The target was a glyoxalase-like domain-containing protein from Pseudomonadota.

Target sequence: MSPLPLPSAVVFAKDVARLAAFYEAVAGLVARERAADHVVLETPGFQLVVHGLPKRVAAAIEIGVPPRVREDVPIKLALPVASIAEARRQAAALGGRIAPPARAWEARGFRACDGHDPEGNVFQVRETAGG

Starting minibinder sequence: GEAEREAANERATDRLIDAFEAVKDEEDGEEKVEEIADAFEEKHANSETLQNQGFYIKSMYIRMIRQ

Computed backbone of the complex, before any changes:
């Protein structure tokens, strides 16, 4: 009996390389595959596919600096990190943001904080609490 | 090679967008978008890229029609 595929999410991107680099740096994901139209990123137990939008769709989208945050999307990616503080520095350096420590909270053995990537997608990072 | 595949994918998604644009404002536009999308998905069953990108384009047009 073959093992099941890893759980995965697909995030659509105007700029695949840039968005993939963001999640590599911020969440320590490792690239398993790189192509012009997608990058497969991996952490133990999970794959994140950063997938390019169709070229005509991507060309019609303008992403500001900072990006407009997509707050009314009812799904939020949650990624483990070794350190929220380091993830916050990396996010700021790469065109995203993680909220300040005052906005962090704890549950189920982790500390969590929300942020957005350079295309405005909301995500959460989680670190082990008490570490 | 990869360049030829990318160009073919771009032509396929461009044609899909053009087809949706042609029907989006019709009274039965949502039904026609669904039919066009079904045909596209069947035609490109072996392409992960076109399945993902086709889904995105369809979702865009359904949202536009319903707003």
């Amino acid at each position: 009996m073959s093992p099941l595929p890893l759980p995965s999410a697909v995030v659509f991107a105007k700029d695949v390389a840039r968005l993939a680099a963001f999640y590599e740096a911020v969440a320590g994901l490792v690239a398993r595959e790189r192509a012009a139209d997608h990058v497969v990123l991996e952490t133990p137990g999970f794959q994140l596919v950063v997938h390019g939008l169709p070229k005509r769709v991507a060309a019609a989208i303008e992403i500001g600096v900072p990006p407009r945050v997509r707050e009314d999307v009812p799904i939020k990616l949650a990624l483990p990190v070794a350190s929220i503080a380091e993830a916050r520095r990396q996010a700021a350096a790469l065109g995203g943001r993680i909220a300040p420590p005052a906005r962090a909270w704890e549950a189920r053995g982790f500390r969590a904080c929300d942020g957005h990537d350079p295309e405005g997608n909301v995500f959460q990072v989680r670190e082990t609490a008490g570490g | 090679g990869e360049a030829e595949r990318e160009a073919a994918n771009e032509r396929a998604t461009d044609r899909l967008i053009d087809a949706f644009e042609a029907v989006k404002d019709e009274e039965d536009g949502e039904e026609k978008v669904e039919e066009i999308a079904d045909a596209f998905e069947e035609k490109h069953a072996n392409s992960e890229t076109l399945q993902n990108q086709g889904f995105y384009i369809k979702s865009m047009y359904i949202r536009m029609i319903r707003q």

None of these binders was made or tested, and all structures and binding effects were computed rather than measured.

The first variant, p.Tyr56Arg, replaced a tyrosine in the binder's third helix that lay against the target's Phe12, Leu53 and Val57. It ranked lower than the parent sequence, the best design so far. The variant could not be placed reliably on the target, so its contacts were unknown. Those target side chains are all nonpolar, and probably offered poor surroundings for a charged guanidinium group.

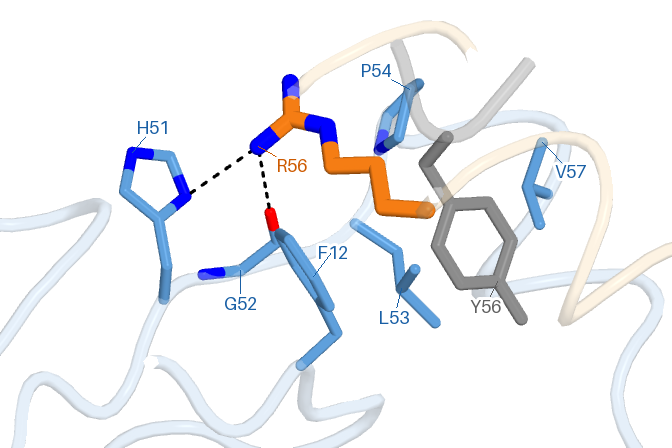
The p.Tyr56Arg substitution near target Phe12, Leu53 and Val57, with the old side chain gray, the new one orange and target residues blue. Here and below, any dashes link polar atoms that lie close in one sampled model; a bond that most other predictions lack is treated as absent in the text.

Near the start of the binder's first helix, p.Glu2Lys reversed the charge of a residue that only grazed target Ala36. Predicted binding was essentially unchanged, and the parent sequence was kept. Lysine made the same marginal contact, suggesting that charge mattered little here in this design.

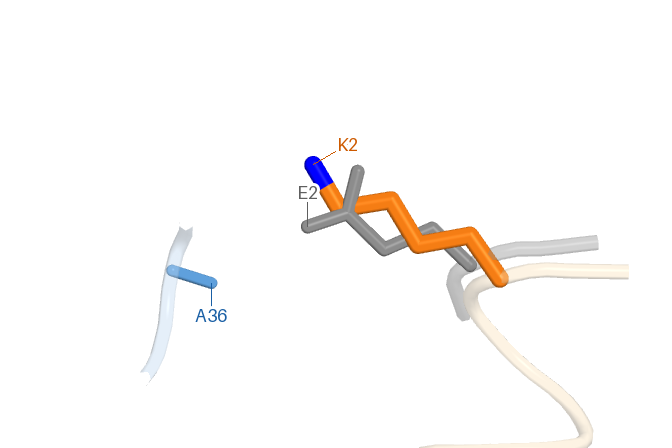
The p.Glu2Lys substitution beside target Ala36.

One helical turn along, p.Glu6Ala shortened another binder glutamate that scarcely reached target Ala36. This variant ranked about level with the parent sequence and was not retained. Alanine had no consistent contact with the target, so the glutamate had apparently been contributing little on balance.

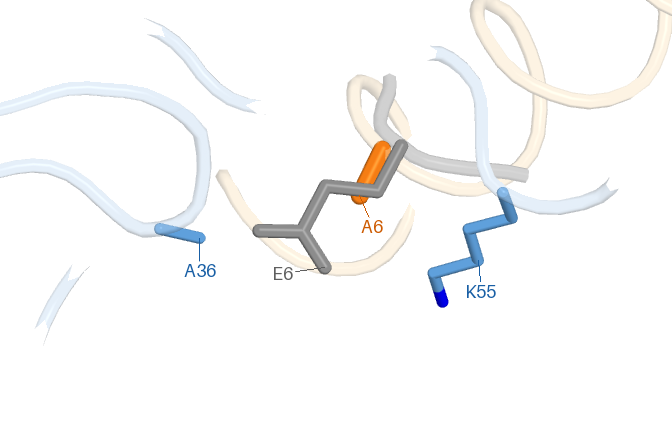
The p.Glu6Ala substitution with target Ala36 and Lys55.

With p.Ile17Asp, an acid replaced a first-helix isoleucine that rested against target Arg56. The modelled interface neither improved nor deteriorated appreciably, and isoleucine stayed. Aspartate kept the contact with Arg56 and added a salt bridge, while binder Asp14 also came to lie against that arginine. The new attraction may have been offset by the cost of stripping water from charged groups and by the loss of nonpolar surface.

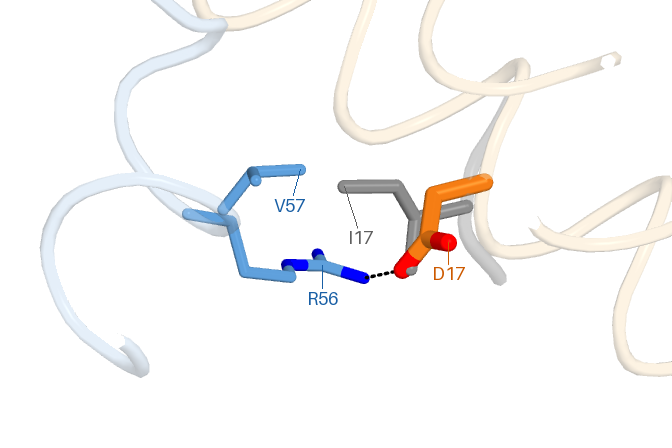
The p.Ile17Asp substitution next to target Arg56 and Val57.

The substitution p.Glu6Phe put an aromatic ring in place of the binder glutamate that skimmed target Ala36. It was predicted to bind about as well as the parent sequence and was set aside. The ring did settle against target Ala36 and Asp37, but that additional contact brought no evident advantage.

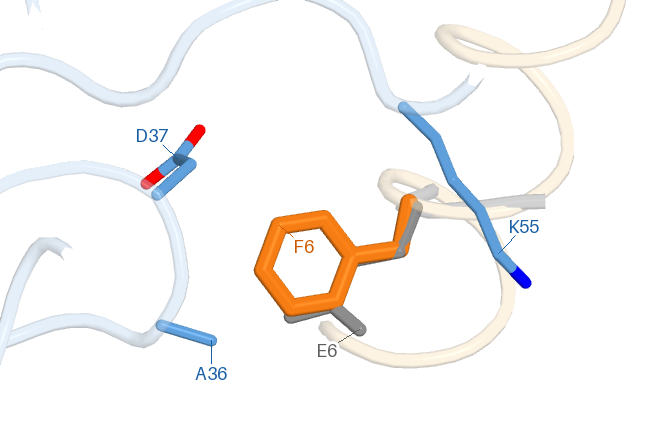
The p.Glu6Phe substitution with target Ala36, Asp37 and Lys55.

In the binder's third helix, p.Ile57Trp enlarged a side chain that sat against target Pro54. The substitution was predicted to impair binding. No dependable bound arrangement emerged, leaving the cause uncertain. One plausible reading is that the broad, rigid indole could not fit where isoleucine had met the proline ring.

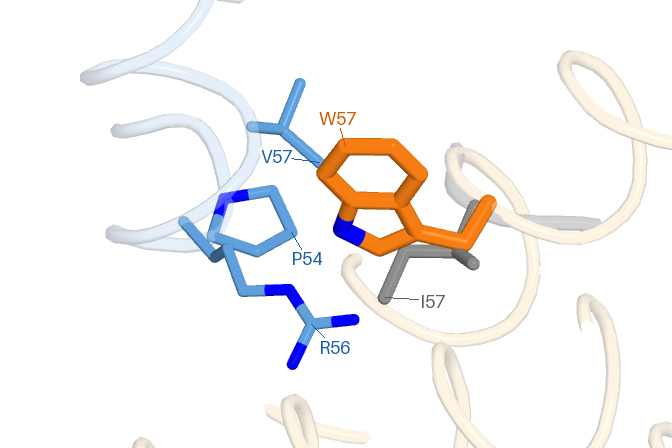
The p.Ile57Trp variant laid onto the earlier design's pose, with target Pro54, Arg56 and Val57.

Next, p.Glu6Asp kept the negative charge at binder position 6 but shortened the side chain that had brushed target Ala36. The ranking hardly moved, and the parent sequence stood. Aspartate placed its charge near that of target Asp37. Like charges repel, but any penalty seemed no greater than with glutamate, perhaps because water screened them.

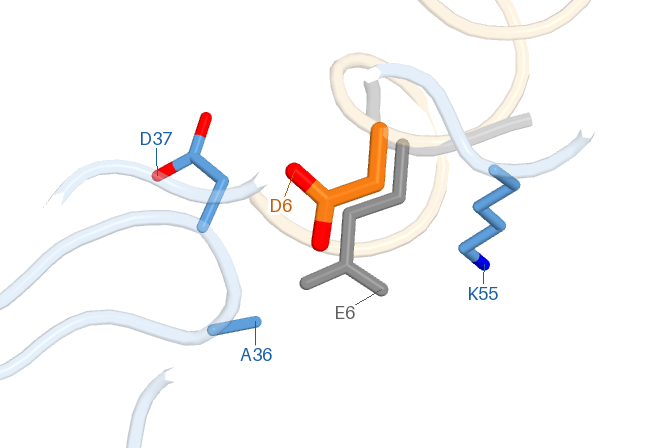
The p.Glu6Asp substitution near target Ala36, Asp37 and Lys55.

The variant p.Tyr56Ile exchanged the binder's aromatic contact with target Phe12, Leu53 and Val57 for a branched aliphatic side chain. Predicted binding stayed much the same, so tyrosine was retained. Isoleucine still met Phe12 and Leu53, and touched target Pro54 in place of Val57. Taken with the arginine result, this suggested that the position needed hydrophobic character more than an aromatic ring or a hydroxyl group.

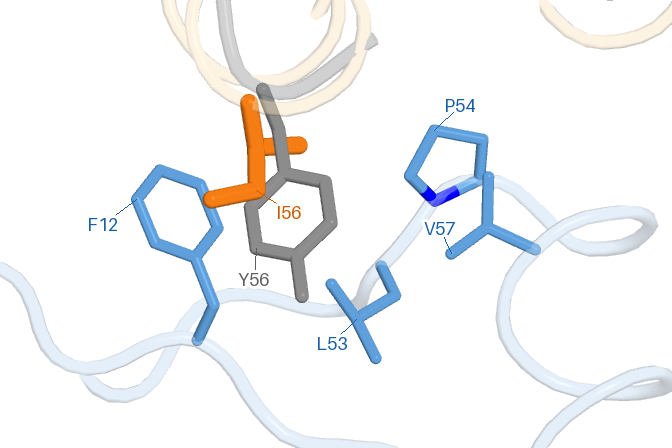
The p.Tyr56Ile substitution among target Phe12, Leu53, Pro54 and Val57.

In p.Glu6Leu, leucine replaced the first-helix glutamate with its faint contact to target Ala36. This variant ranked higher and became the parent sequence. Leucine rested against target Asp37. Removing the negative charge could not be the whole explanation, since alanine had also done that, and nonpolar contact alone had not sufficed for phenylalanine. Leucine's size and shape probably suited this edge of the site better than either.

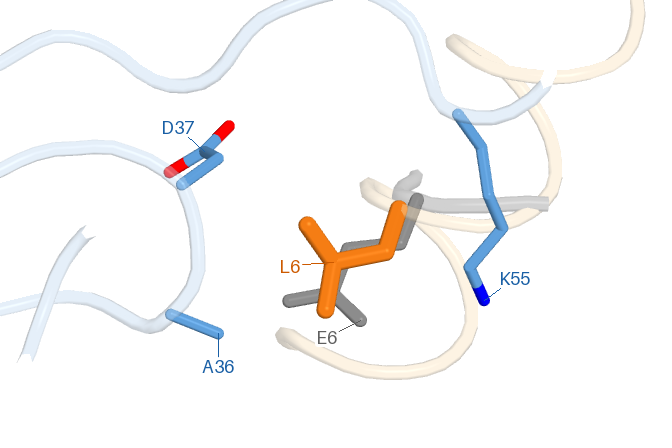
The p.Glu6Leu substitution alongside target Ala36, Asp37 and Lys55.

On that background, p.Ile17Tyr introduced a large aromatic residue where the binder's isoleucine leaned on target Arg56. Predicted binding was weaker. Tyrosine reached both Arg56 and Val57 of the target, so lost contact did not explain the result. Since the smaller aspartate had been tolerated earlier, the ring may have been too bulky to sit comfortably.

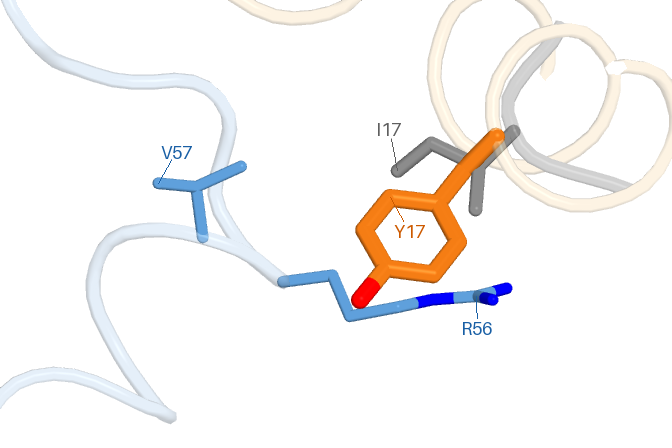
The p.Ile17Tyr substitution beside target Arg56 and Val57.

The substitution p.Glu2Leu removed a binder glutamate that, in the current parent sequence, formed a hydrogen bond to the backbone of target Ala36. The modelled interface deteriorated. Leucine found no lasting partner, and target Asp37 lost both its salt bridge to binder Arg5 and its contact with binder Leu6, although binder Thr49 now pressed against it. The start of the first helix appeared to have loosened. Lysine may have been tolerated earlier because Glu2 had then been hardly engaged.

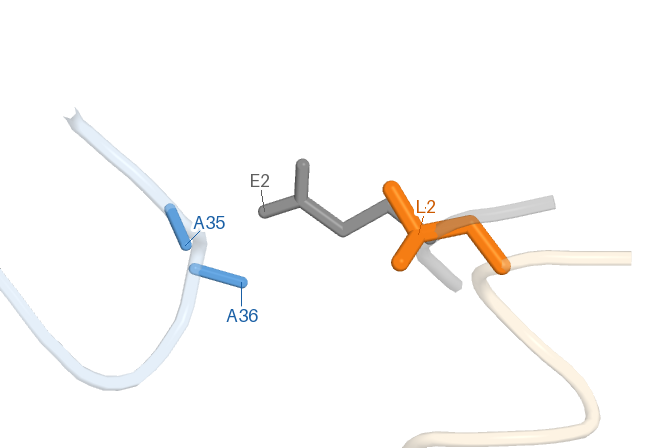
The p.Glu2Leu substitution with target Ala35 and Ala36.

Midway along the binder's first helix, p.Asp14Gln put a longer, neutral amide in place of an aspartate that formed a salt bridge with target Arg56. The variant ranked far lower, and its position on the target was too uncertain for contacts to be read. Losing the charge pair was a likely cause in this parent sequence, though glutamine's extra length could also have contributed.

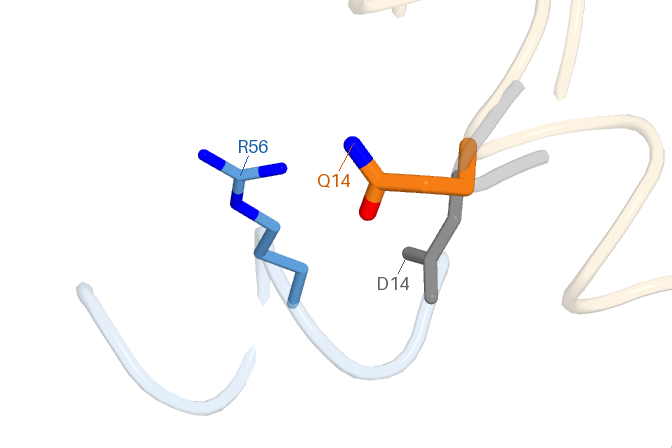
The p.Asp14Gln substitution near target Arg56.

With p.Asn52Leu, a nonpolar side chain of similar size replaced a third-helix asparagine that lay against target Phe12 and His51. This variant was predicted to bind far better and was adopted as the parent sequence. Leucine kept both contacts and also reached target Val10, while binder Thr49 switched its hydrogen bond from target Asp37 to His51. An amide gives up favorable interactions with water when it is buried against nonpolar groups. Leucine probably avoided that cost while covering more of the hydrophobic surface on the target's strands.

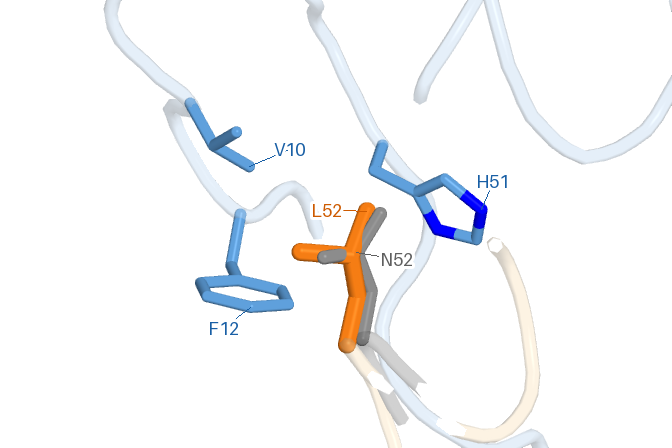
The p.Asn52Leu substitution with target Val10, Phe12 and His51.

Back at the binder's amino terminus, p.Glu2Tyr replaced the glutamate that was hydrogen bonded to the backbone of target Ala36. Predicted binding was much weaker. Yet tyrosine kept that bond, added another to target Asp37 and lay against target Ala35 and Ala36. Farther along the helix, binder Thr13 lost contact with target Pro54. Accommodating the ring may have shifted the helix, but the contacts did not account well for so large a decline.

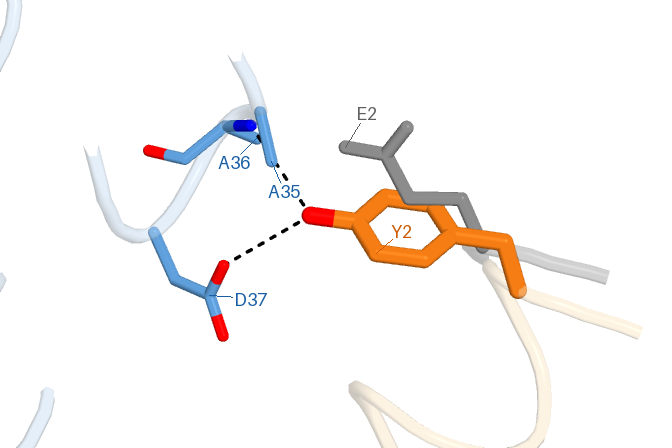
The p.Glu2Tyr substitution next to target Ala35, Ala36 and Asp37.

The variant p.Lys43Glu reversed a charge in the binder's second helix, at a residue with no persistent target contact. It ranked about the same and was not carried forward. Glutamate likewise stayed clear of the target, consistent with a position outside the interface.

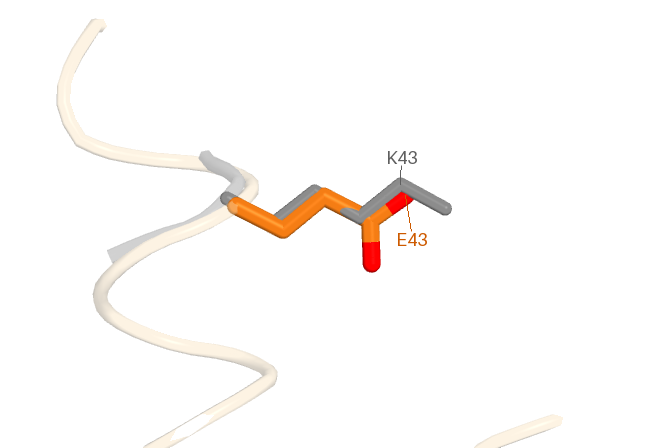
The p.Lys43Glu substitution, with no target residue close enough to be drawn.

The substitution p.Leu6Glu restored the starting residue where the binder's leucine lay against target Asp37. It was predicted to impair binding. Glutamate made only glancing contact with target Ala36 and Asp37. Binder Thr49 regained its hydrogen bond to Asp37, but binder Glu10 lost a salt bridge with target Lys55, and binder Thr13 parted from target Pro54. The reversal supported the earlier preference for leucine and suggested that it helped seat the first helix.

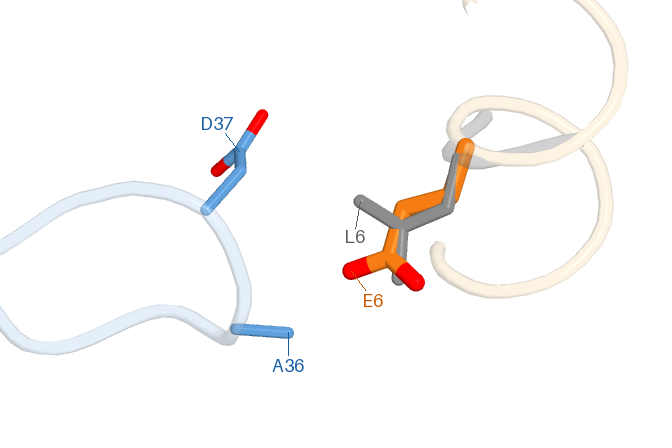
The p.Leu6Glu substitution beside target Ala36 and Asp37.

In p.Asp18Ser, a small neutral residue replaced a first-helix aspartate that was paired with target Arg56 in a salt bridge. The variant was predicted to bind worse, and aspartate stayed. Serine scarcely reached the arginine, and its hydroxyl group presumably could not make up for the carboxylate's attraction.

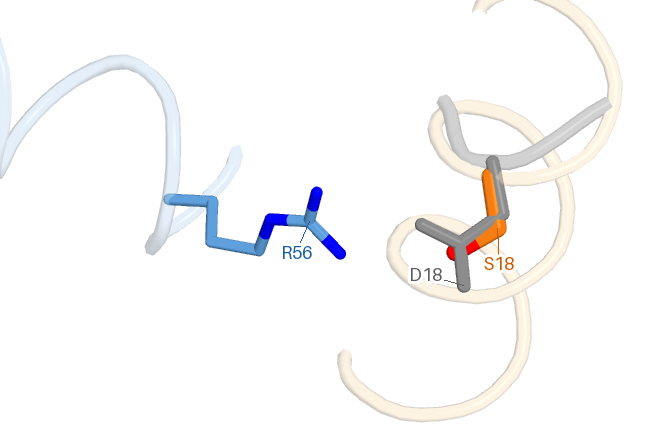
The p.Asp18Ser substitution with target Arg56.

The variant p.Ala8Arg + p.Asp14Asn + p.Ile17Leu + p.Thr49Ser altered the binder's first and third helices together. In the parent sequence, Ala8 had no regular target contact, Asp14 by now only grazed target Arg56, Ile17 rested on that arginine, and Thr49 both lay against and hydrogen bonded to target His51. The modelled interface improved, and all four substitutions were kept. Binder Arg8 remained out of contact, Asn14 stayed at the fringe of Arg56, Leu17 met target Val57 as well as Arg56, and Ser49 kept only the hydrogen bond to His51. Binder Glu10 lost its salt bridge with target Lys55. Leucine may have reached Val57 without tyrosine's bulk, and the charge at position 14 may have become dispensable once its salt bridge was gone. None of these substitutions was tried alone, however, so none could be credited with the gain.

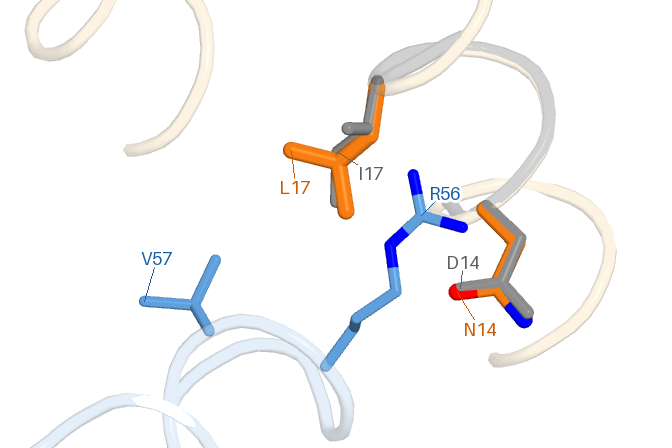
The p.Asp14Asn + p.Ile17Leu substitutions near target Arg56 and Val57.

That variant was the best design overall. It carried p.Glu6Leu + p.Ala8Arg + p.Asp14Asn + p.Ile17Leu + p.Thr49Ser + p.Asn52Leu, ranked far higher than the starting design, and had a confidently predicted interface.

Final sequence: GEAERLARNERATNRLLDAFEAVKDEEDGEEKVEEIADAFEEKHANSESLQLQGFYIKSMYIRMIRQ

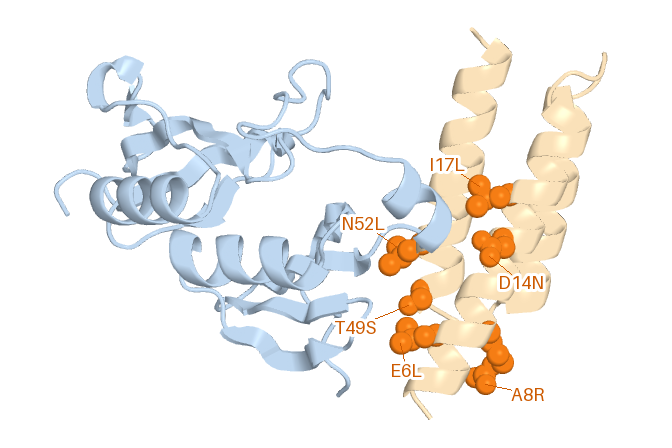
The whole final complex, with the target pale blue, the binder pale orange and side chains that differ from the start shown as orange spheres.

Against this target, the predictions favored a largely hydrophobic face on the binder's third helix. The clearest preference was for Leu52, against target Val10, Phe12 and His51. Binder position 56 accepted tyrosine or isoleucine over target Phe12 and Leu53, while binder Ile57 and Met60 covered target Pro54 and Val57, respectively. Polar contacts accompanied these, from a hydroxyl at binder position 49 to target His51, and from binder Gln53 to the backbone of target Gly52 and Leu53. Gln53 and Met60 were never varied, so their importance was inferred from contacts alone.

Along the binder's first helix, the predictions favored Glu2 at the backbone of target Ala36, Leu6 against target Asp37, and a medium-sized residue at position 17 together with an acid at position 18 beside target Arg56. Binder Arg5, Glu10 and Thr13, also never varied, met target Asp37, Lys55 and Pro54, respectively. The predictions disfavored arginine at binder position 56, large aromatic rings at 2, 17 and 57, leucine at 2, and the removal of an aspartate while it formed a salt bridge with target Arg56. Side chains of suitable size and chemistry generally fared better than those that simply touched more of the target.